User: A tryptophan sits at the end of a helix in the chosen site on OrgA, the oxygen-regulated invasion protein of Salmonella typhimurium. What does this surface want from a 92-residue minibinder?

Target: MIRRNRQMNRQPLPIIWQRIIFDPLSYIHPQRLQIAPEMIVRPAARAAANELILAAWRLKNGEKECIQNSLTQLWLRQWRRLPQVAYLLGCHKLRADLARQGALLGLPDWAQAFLAMHQGTSLSVCNKAPNHRFLLSVGYAQLNALNEFLPESLAQRFPLLFPPFIEEALKQDAVEMSILLLALQYAQKYPNTVPAFAC

Starting binder: SSKFSSLSEKEKAKREEEQRKKNLQLAIYGFYLVDKNPDNPKAKELYKKLKRWLGKFANGKLSKKEVREIKELQKDIAGGDSPLYQEFMRFT

Model: That is target Trp57. The binder's first helix runs from there past target Leu52 to Met39, Glu38 and Arg42. Every effect here comes from comparing modelled complexes, so structures and outcomes alike are computed, not measured.

User: With the start as the working design, what does Glu17→Phe/Arg20→Gln do to the interaction?

Model: Nothing notable; the predicted interaction holds. Binder position 17 trades a hydrogen bond to target Trp57 for a glancing contact. Gln20 removes a positive charge near target Arg58 and hydrogen-bonds to the Ala56 backbone. Neither replacement is kept.

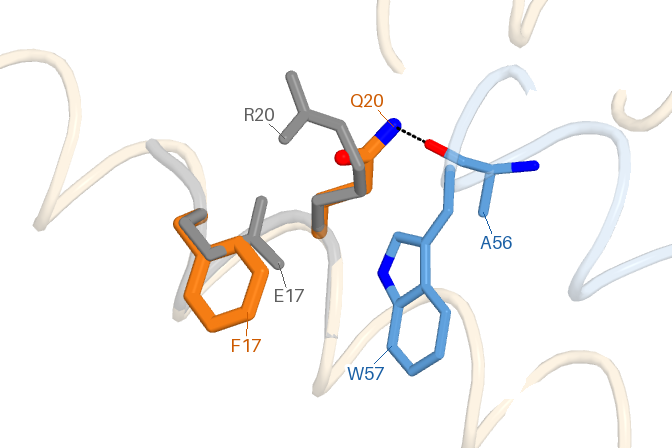
Glu17→Phe/Arg20→Gln by target Ala56 and Trp57, with old side chains gray, new ones orange and target residues blue. The close-ups each come from a single predicted structure, whose polar contacts are dashed; the description keeps to bonds found in a majority of the models.

User: Is Lys21→Ile/Phe88→Thr enhancing, neutral or detrimental?

Model: Enhancing, by prediction, and this becomes the working design. Ile21 rests against target Trp57 as lysine did, and its hydrocarbon may suit the ring better. Thr88 grazes target Met39, whereas phenylalanine had no steady contact. Either replacement could be responsible.

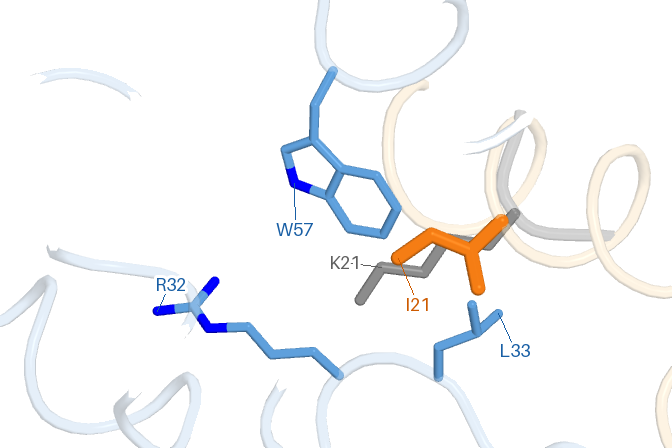
Lys21→Ile with target Arg32, Leu33 and Trp57.

User: I need something at least as good as the working design. Does Lys36→Glu/Ala58→Gln clear that bar?

Model: Yes, it is predicted to match it, but is not adopted. Binder position 36 switches its salt bridge from target Glu38 to Arg42, plausibly an even trade. Gln58 adds contact with target Ala55, while some contacts elsewhere lapse.

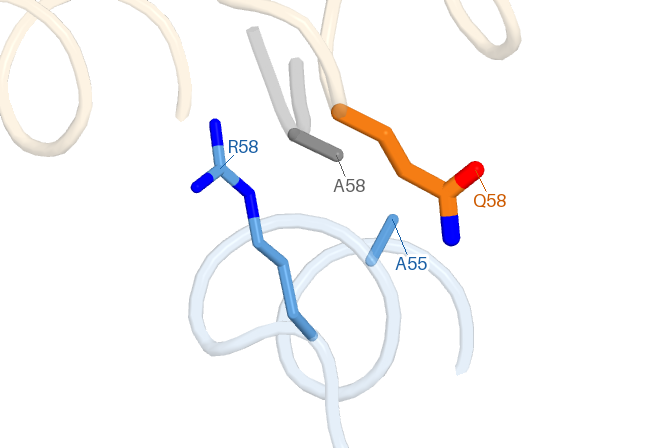
Ala58→Gln with target Ala55 and Arg58.

User: Is Ile21→Arg/Phe31→Tyr a gain or a loss?

Model: A predicted loss, so it is dropped. Arg21 leaves target Trp57 and only brushes Arg32 and Leu33. Tyr31 keeps target Ala48 but exchanges Leu52 for Ala44 and Ala45. Both give up a large hydrophobic partner, which may explain the decline.

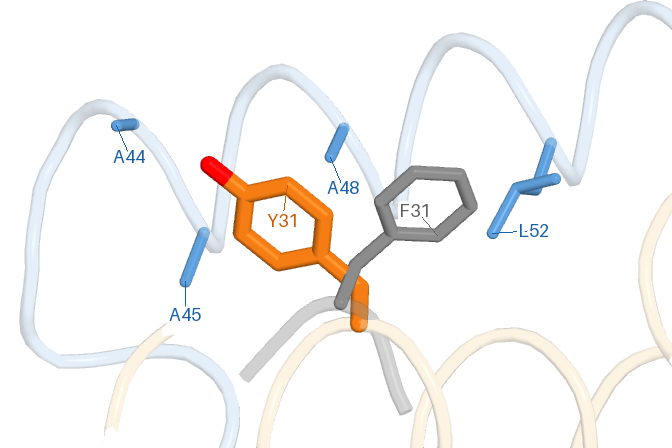
Phe31→Tyr with target Ala44, Ala45, Ala48 and Leu52.

User: How would binding shift with Asn40→Asp/Phe91→Leu?

Model: It is not expected to shift, and the working design stays. Binder position 40, in a loop, has no steady target contact either way. Leu91 sits more snugly against target Gln34, but binder Gln25 loses its hydrogen bond to that residue's backbone.

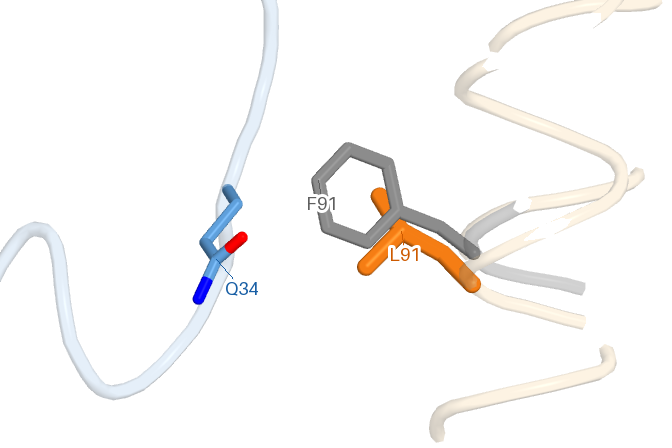
Phe91→Leu beside target Gln34.

User: Does Tyr32→His/Phe57→Met leave affinity intact?

Model: Yes, computed affinity is intact. Like tyrosine, His32 lies against target Met39 and hydrogen-bonds to Glu38, though now to its backbone. Binder Met57 keeps target Leu52 and adds Ala55 and Ala56. With no net benefit, neither is retained.

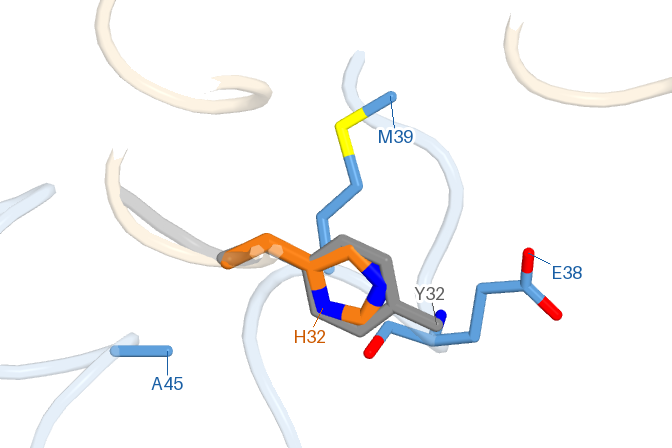
Tyr32→His with target Glu38, Met39 and Ala45.

User: Say what Leu24→Trp/Lys36→Tyr does to the interaction.

Model: It loosens the predicted interaction severely, leaving no reliable bound arrangement, and is discarded. Binder Leu24 nestles among target Leu33, Leu52, Ile53, Ala56 and Trp57, where tryptophan is probably too bulky. Tyr36 also cannot form lysine's salt bridge to target Glu38.

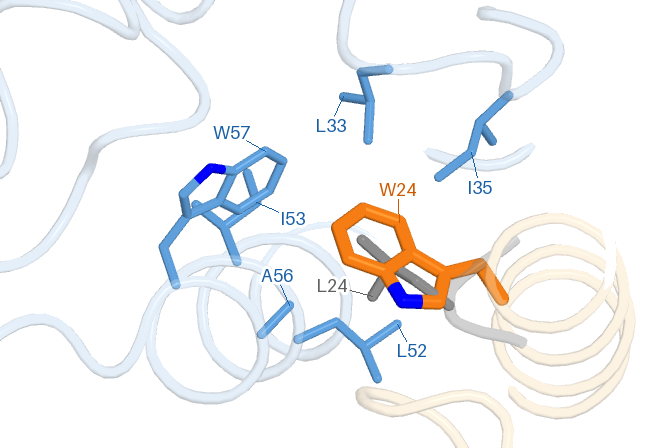
Leu24→Trp among target Leu33, Ile35, Leu52, Ile53, Ala56 and Trp57.

User: Classify the effect of Tyr29→Trp/Tyr32→Ile.

Model: Strongly detrimental in the prediction, so it is set aside. Both binder tyrosines lie against target Met39, and Tyr32 hydrogen-bonds to Glu38. Isoleucine cannot supply that bond and tryptophan may crowd the methionine, but the new placement is too uncertain to tell.

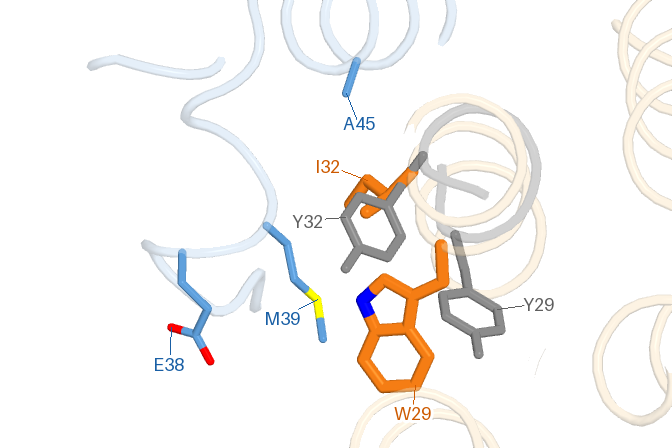
Tyr29→Trp/Tyr32→Ile with target Glu38, Met39 and Ala45.

User: Does Tyr32→Arg/Lys36→Asp at least equal the working design?

Model: No, it is predicted to fall far short, with no dependable docking. Binder Tyr32 and Lys36 both hold target Glu38, and both go at once. Since an acid at 36 is tolerated in an earlier design, losing the ring at 32 seems the likelier cause.

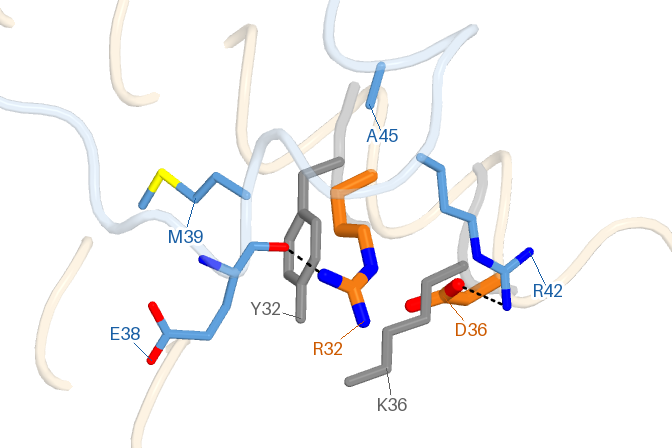
Tyr32→Arg/Lys36→Asp with target Glu38, Met39, Arg42 and Ala45.

User: Gain or loss for Arg20→Lys/Ala58→Thr?

Model: A slight predicted gain, making this the working design. Lys20 lies against target Ala56 and Trp57 without arginine's close approach to target Arg58, perhaps easing repulsion. Binder Thr58 meets target Ala55, in place of a backbone hydrogen bond to target Arg58.

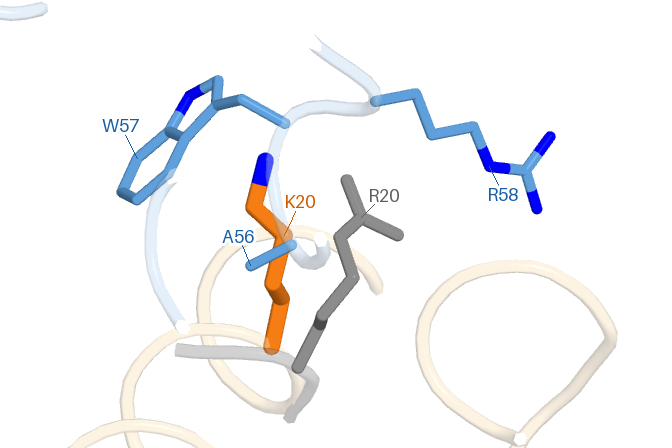
Arg20→Lys with target Ala56, Trp57 and Arg58.

User: How would binding shift if the binder took on Leu54→Lys/Phe91→Arg?

Model: It is expected to strengthen slightly, and both carry forward. Arg91 lies along target Gln34 and hydrogen-bonds to its backbone, where phenylalanine had no steady contact. Lys54 gives up leucine's packing against target Glu51 and Leu52, but binder Thr58 now reaches Leu52 and Ala56, and binder Asn59 hydrogen-bonds to target Arg58. These additions may outweigh the loss.

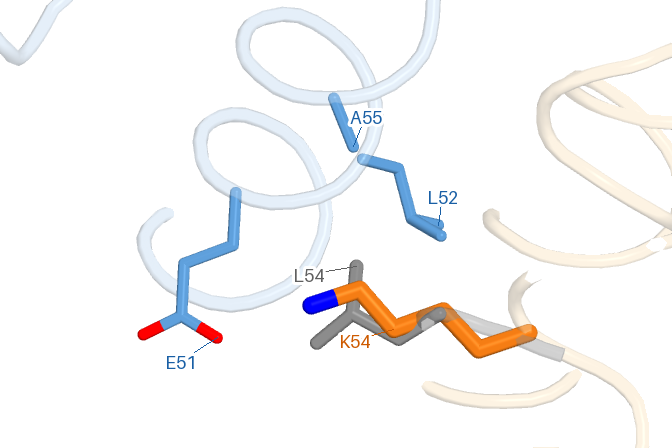
Leu54→Lys with target Glu51, Leu52 and Ala55.

User: Is affinity intact after Phe31→His/Thr58→Val?

Model: Yes, as modelled, and the working design stands. His31 keeps target Ala48 but loses Leu52, suggesting that contact is dispensable here. Val58 covers target Leu52, Ala55 and Ala56 just as the similarly shaped threonine does.

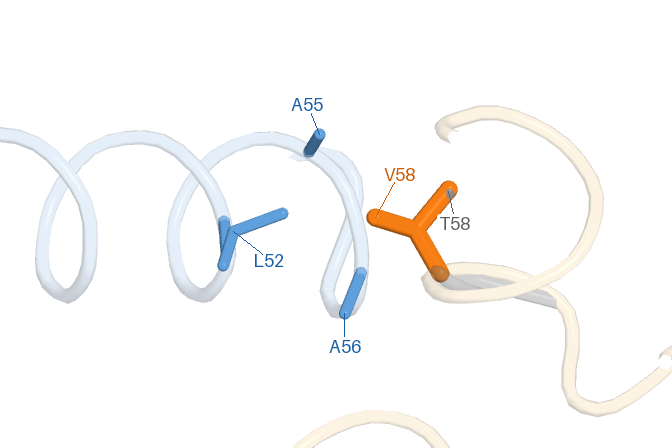
Thr58→Val against target Leu52, Ala55 and Ala56.

User: What does Lys20→Arg/Thr58→Ala do to the interaction?

Model: Little; the computed interaction holds. Arg20 makes the same contacts with target Ala56 as lysine. Ala58 loses target Leu52, while binder Lys54 gains a salt bridge to target Glu51. Lys20 and Thr58 stay, though their small earlier advantage does not show in this background.

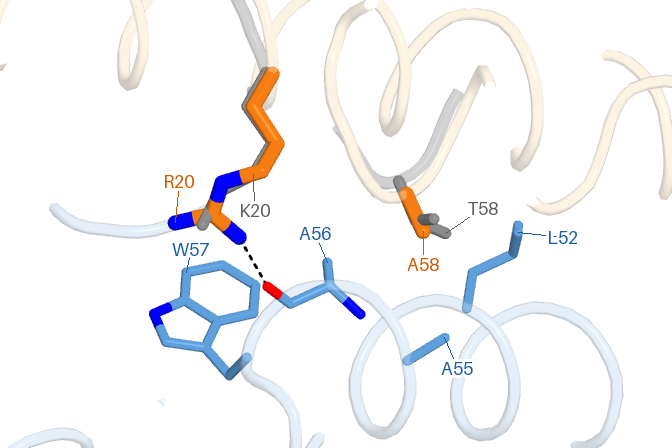
Lys20→Arg/Thr58→Ala with target Leu52, Ala55, Ala56 and Trp57.

User: How would you classify Thr58→Val/Thr88→Val?

Model: Neutral for predicted affinity, so neither is kept. Val58 retains target Leu52, Ala55 and Ala56, and Val88 only skims target Met39, as threonine does. Neither hydroxyl appears important.

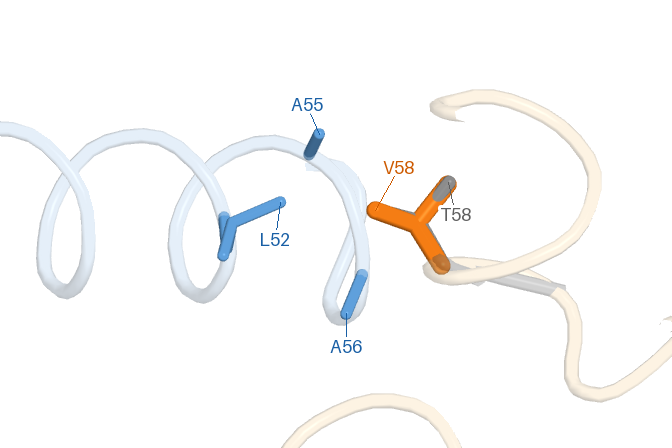
Thr58→Val beside target Leu52, Ala55 and Ala56.

User: Does Leu84→Glu/Arg91→Leu meet the working design's standard?

Model: Yes, it matches it in the prediction without replacing it. Glu84 keeps target Met39 but brings a like charge near Glu38, and Leu91 loses the hydrogen bond to target Gln34. Both look unfavorable, so the contacts explain this poorly, though binder Lys54 gains a salt bridge to target Glu51.

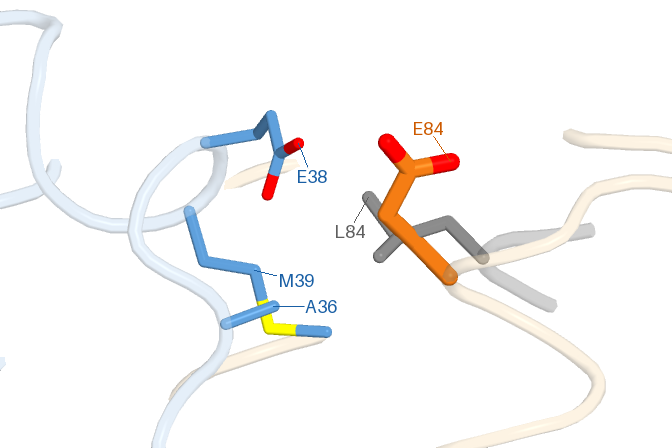
Leu84→Glu with target Ala36, Glu38 and Met39.

User: Would you call Glu17→Ile/Asn59→Glu a gain or a loss?

Model: A large predicted loss, with no trustworthy placement, so it is dropped. Binder Glu17 only grazes target Trp57, while Asn59 hydrogen-bonds to target Arg58. Glutamate could in principle pair with that arginine, so the contacts leave this unexplained.

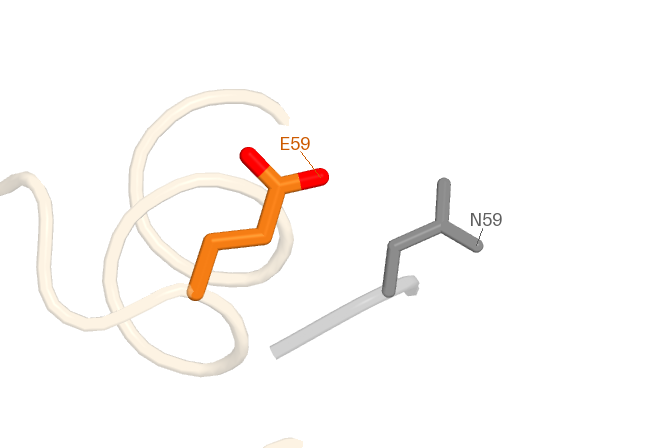
Asn59→Glu, with the old binder laid onto the new pose and no target residue close enough to draw.

User: How would binding respond to Leu24→Asp/Lys36→Gln?

Model: It is expected to weaken greatly, with no convincing complex, and the working design stays. Asp24 would put a charge against target Leu52, Ala56 and Trp57, probably a costly burial. Gln36 also forfeits the salt bridge to target Glu38.

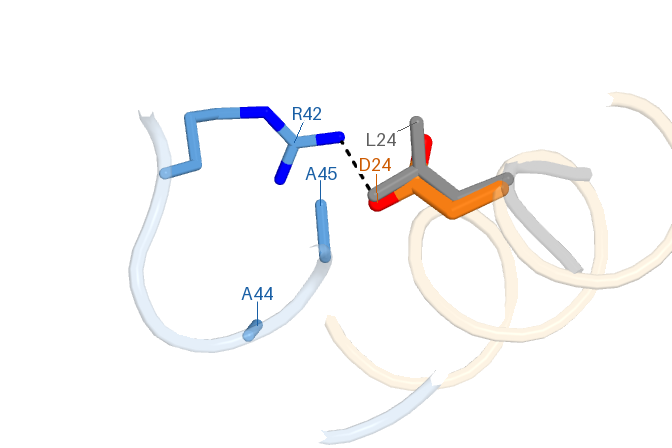
Leu24→Asp with target Arg42, Ala44 and Ala45, the old binder laid onto the new pose.

User: Does Asp35→Glu/Arg91→Ile preserve affinity?

Model: Yes, predicted affinity is preserved, though neither is adopted. Glu35 trades a salt bridge with target Arg42 for packing there and hydrogen bonds to the Ala44 and Ala45 backbone. That may offset Ile91 losing contact with target Gln34.

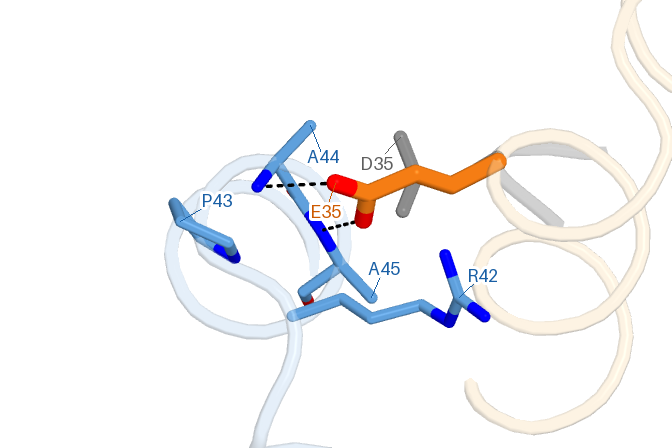
Asp35→Glu with target Arg42, Pro43, Ala44 and Ala45.

User: Say what Lys36→Glu/Arg91→Leu does to the interaction.

Model: Nothing notable; the modelled interaction holds, and so does the working design. Glu36 again pairs with target Arg42 instead of Glu38. Leu91 stays against target Gln34 without the hydrogen bond, and binder Asn59 loses its bond to target Arg58.

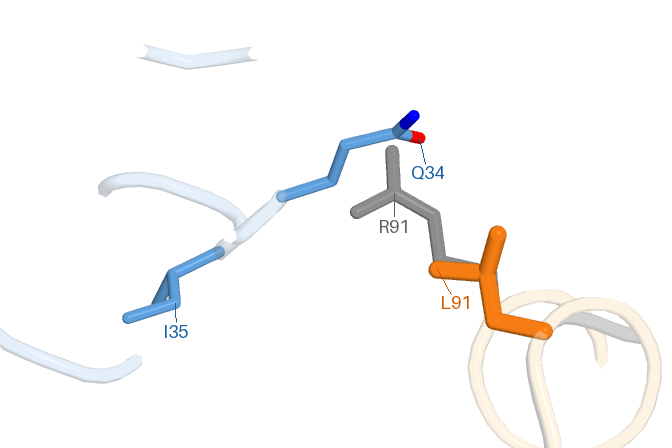
Arg91→Leu with target Gln34 and Ile35.

User: Which design is best overall, and what does this target want?

Model: The best carries Arg20→Lys/Lys21→Ile/Leu54→Lys/Ala58→Thr/Phe88→Thr/Phe91→Arg. It is predicted to bind far better than the start, with a confidently modelled interface.

Final binder: SSKFSSLSEKEKAKREEEQKIKNLQLAIYGFYLVDKNPDNPKAKELYKKLKRWKGKFTNGKLSKKEVREIKELQKDIAGGDSPLYQETMRRT

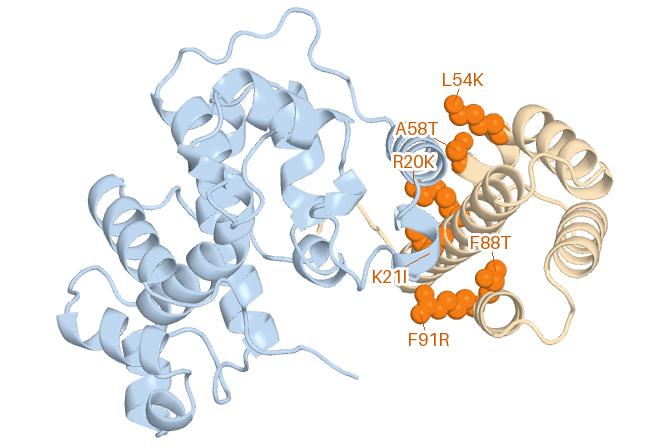
The final complex, target pale blue and binder pale orange, with side chains that differ from the start as orange spheres.

The predictions favor a hydrophobic stripe along the binder's first helix: Ile21 on target Trp57, Leu24 among target Leu52, Ala56 and Trp57, Ile28 on target Ile35 and Ala49, and Phe31 on target Ala48 and Leu52. Binder Tyr29 covers target Met39, beside a hydrogen-bonding ring at 32, tyrosine or histidine, that reaches target Glu38.

Around that stripe, they favor an acid at binder 35 near target Arg42, either lysine or glutamate at 36 for a salt bridge, and hydrogen bonds from binder Gln25 and Arg91 to the target's Gln34 backbone. Binder positions 20, 58 and 91 accept several side chains.

Because replacements come in pairs, individual blame remains an inference. Still, the predictions argue against a very bulky or charged residue at binder 24, losing the ring at 32, and the combinations Ile21→Arg/Phe31→Tyr and Glu17→Ile/Asn59→Glu.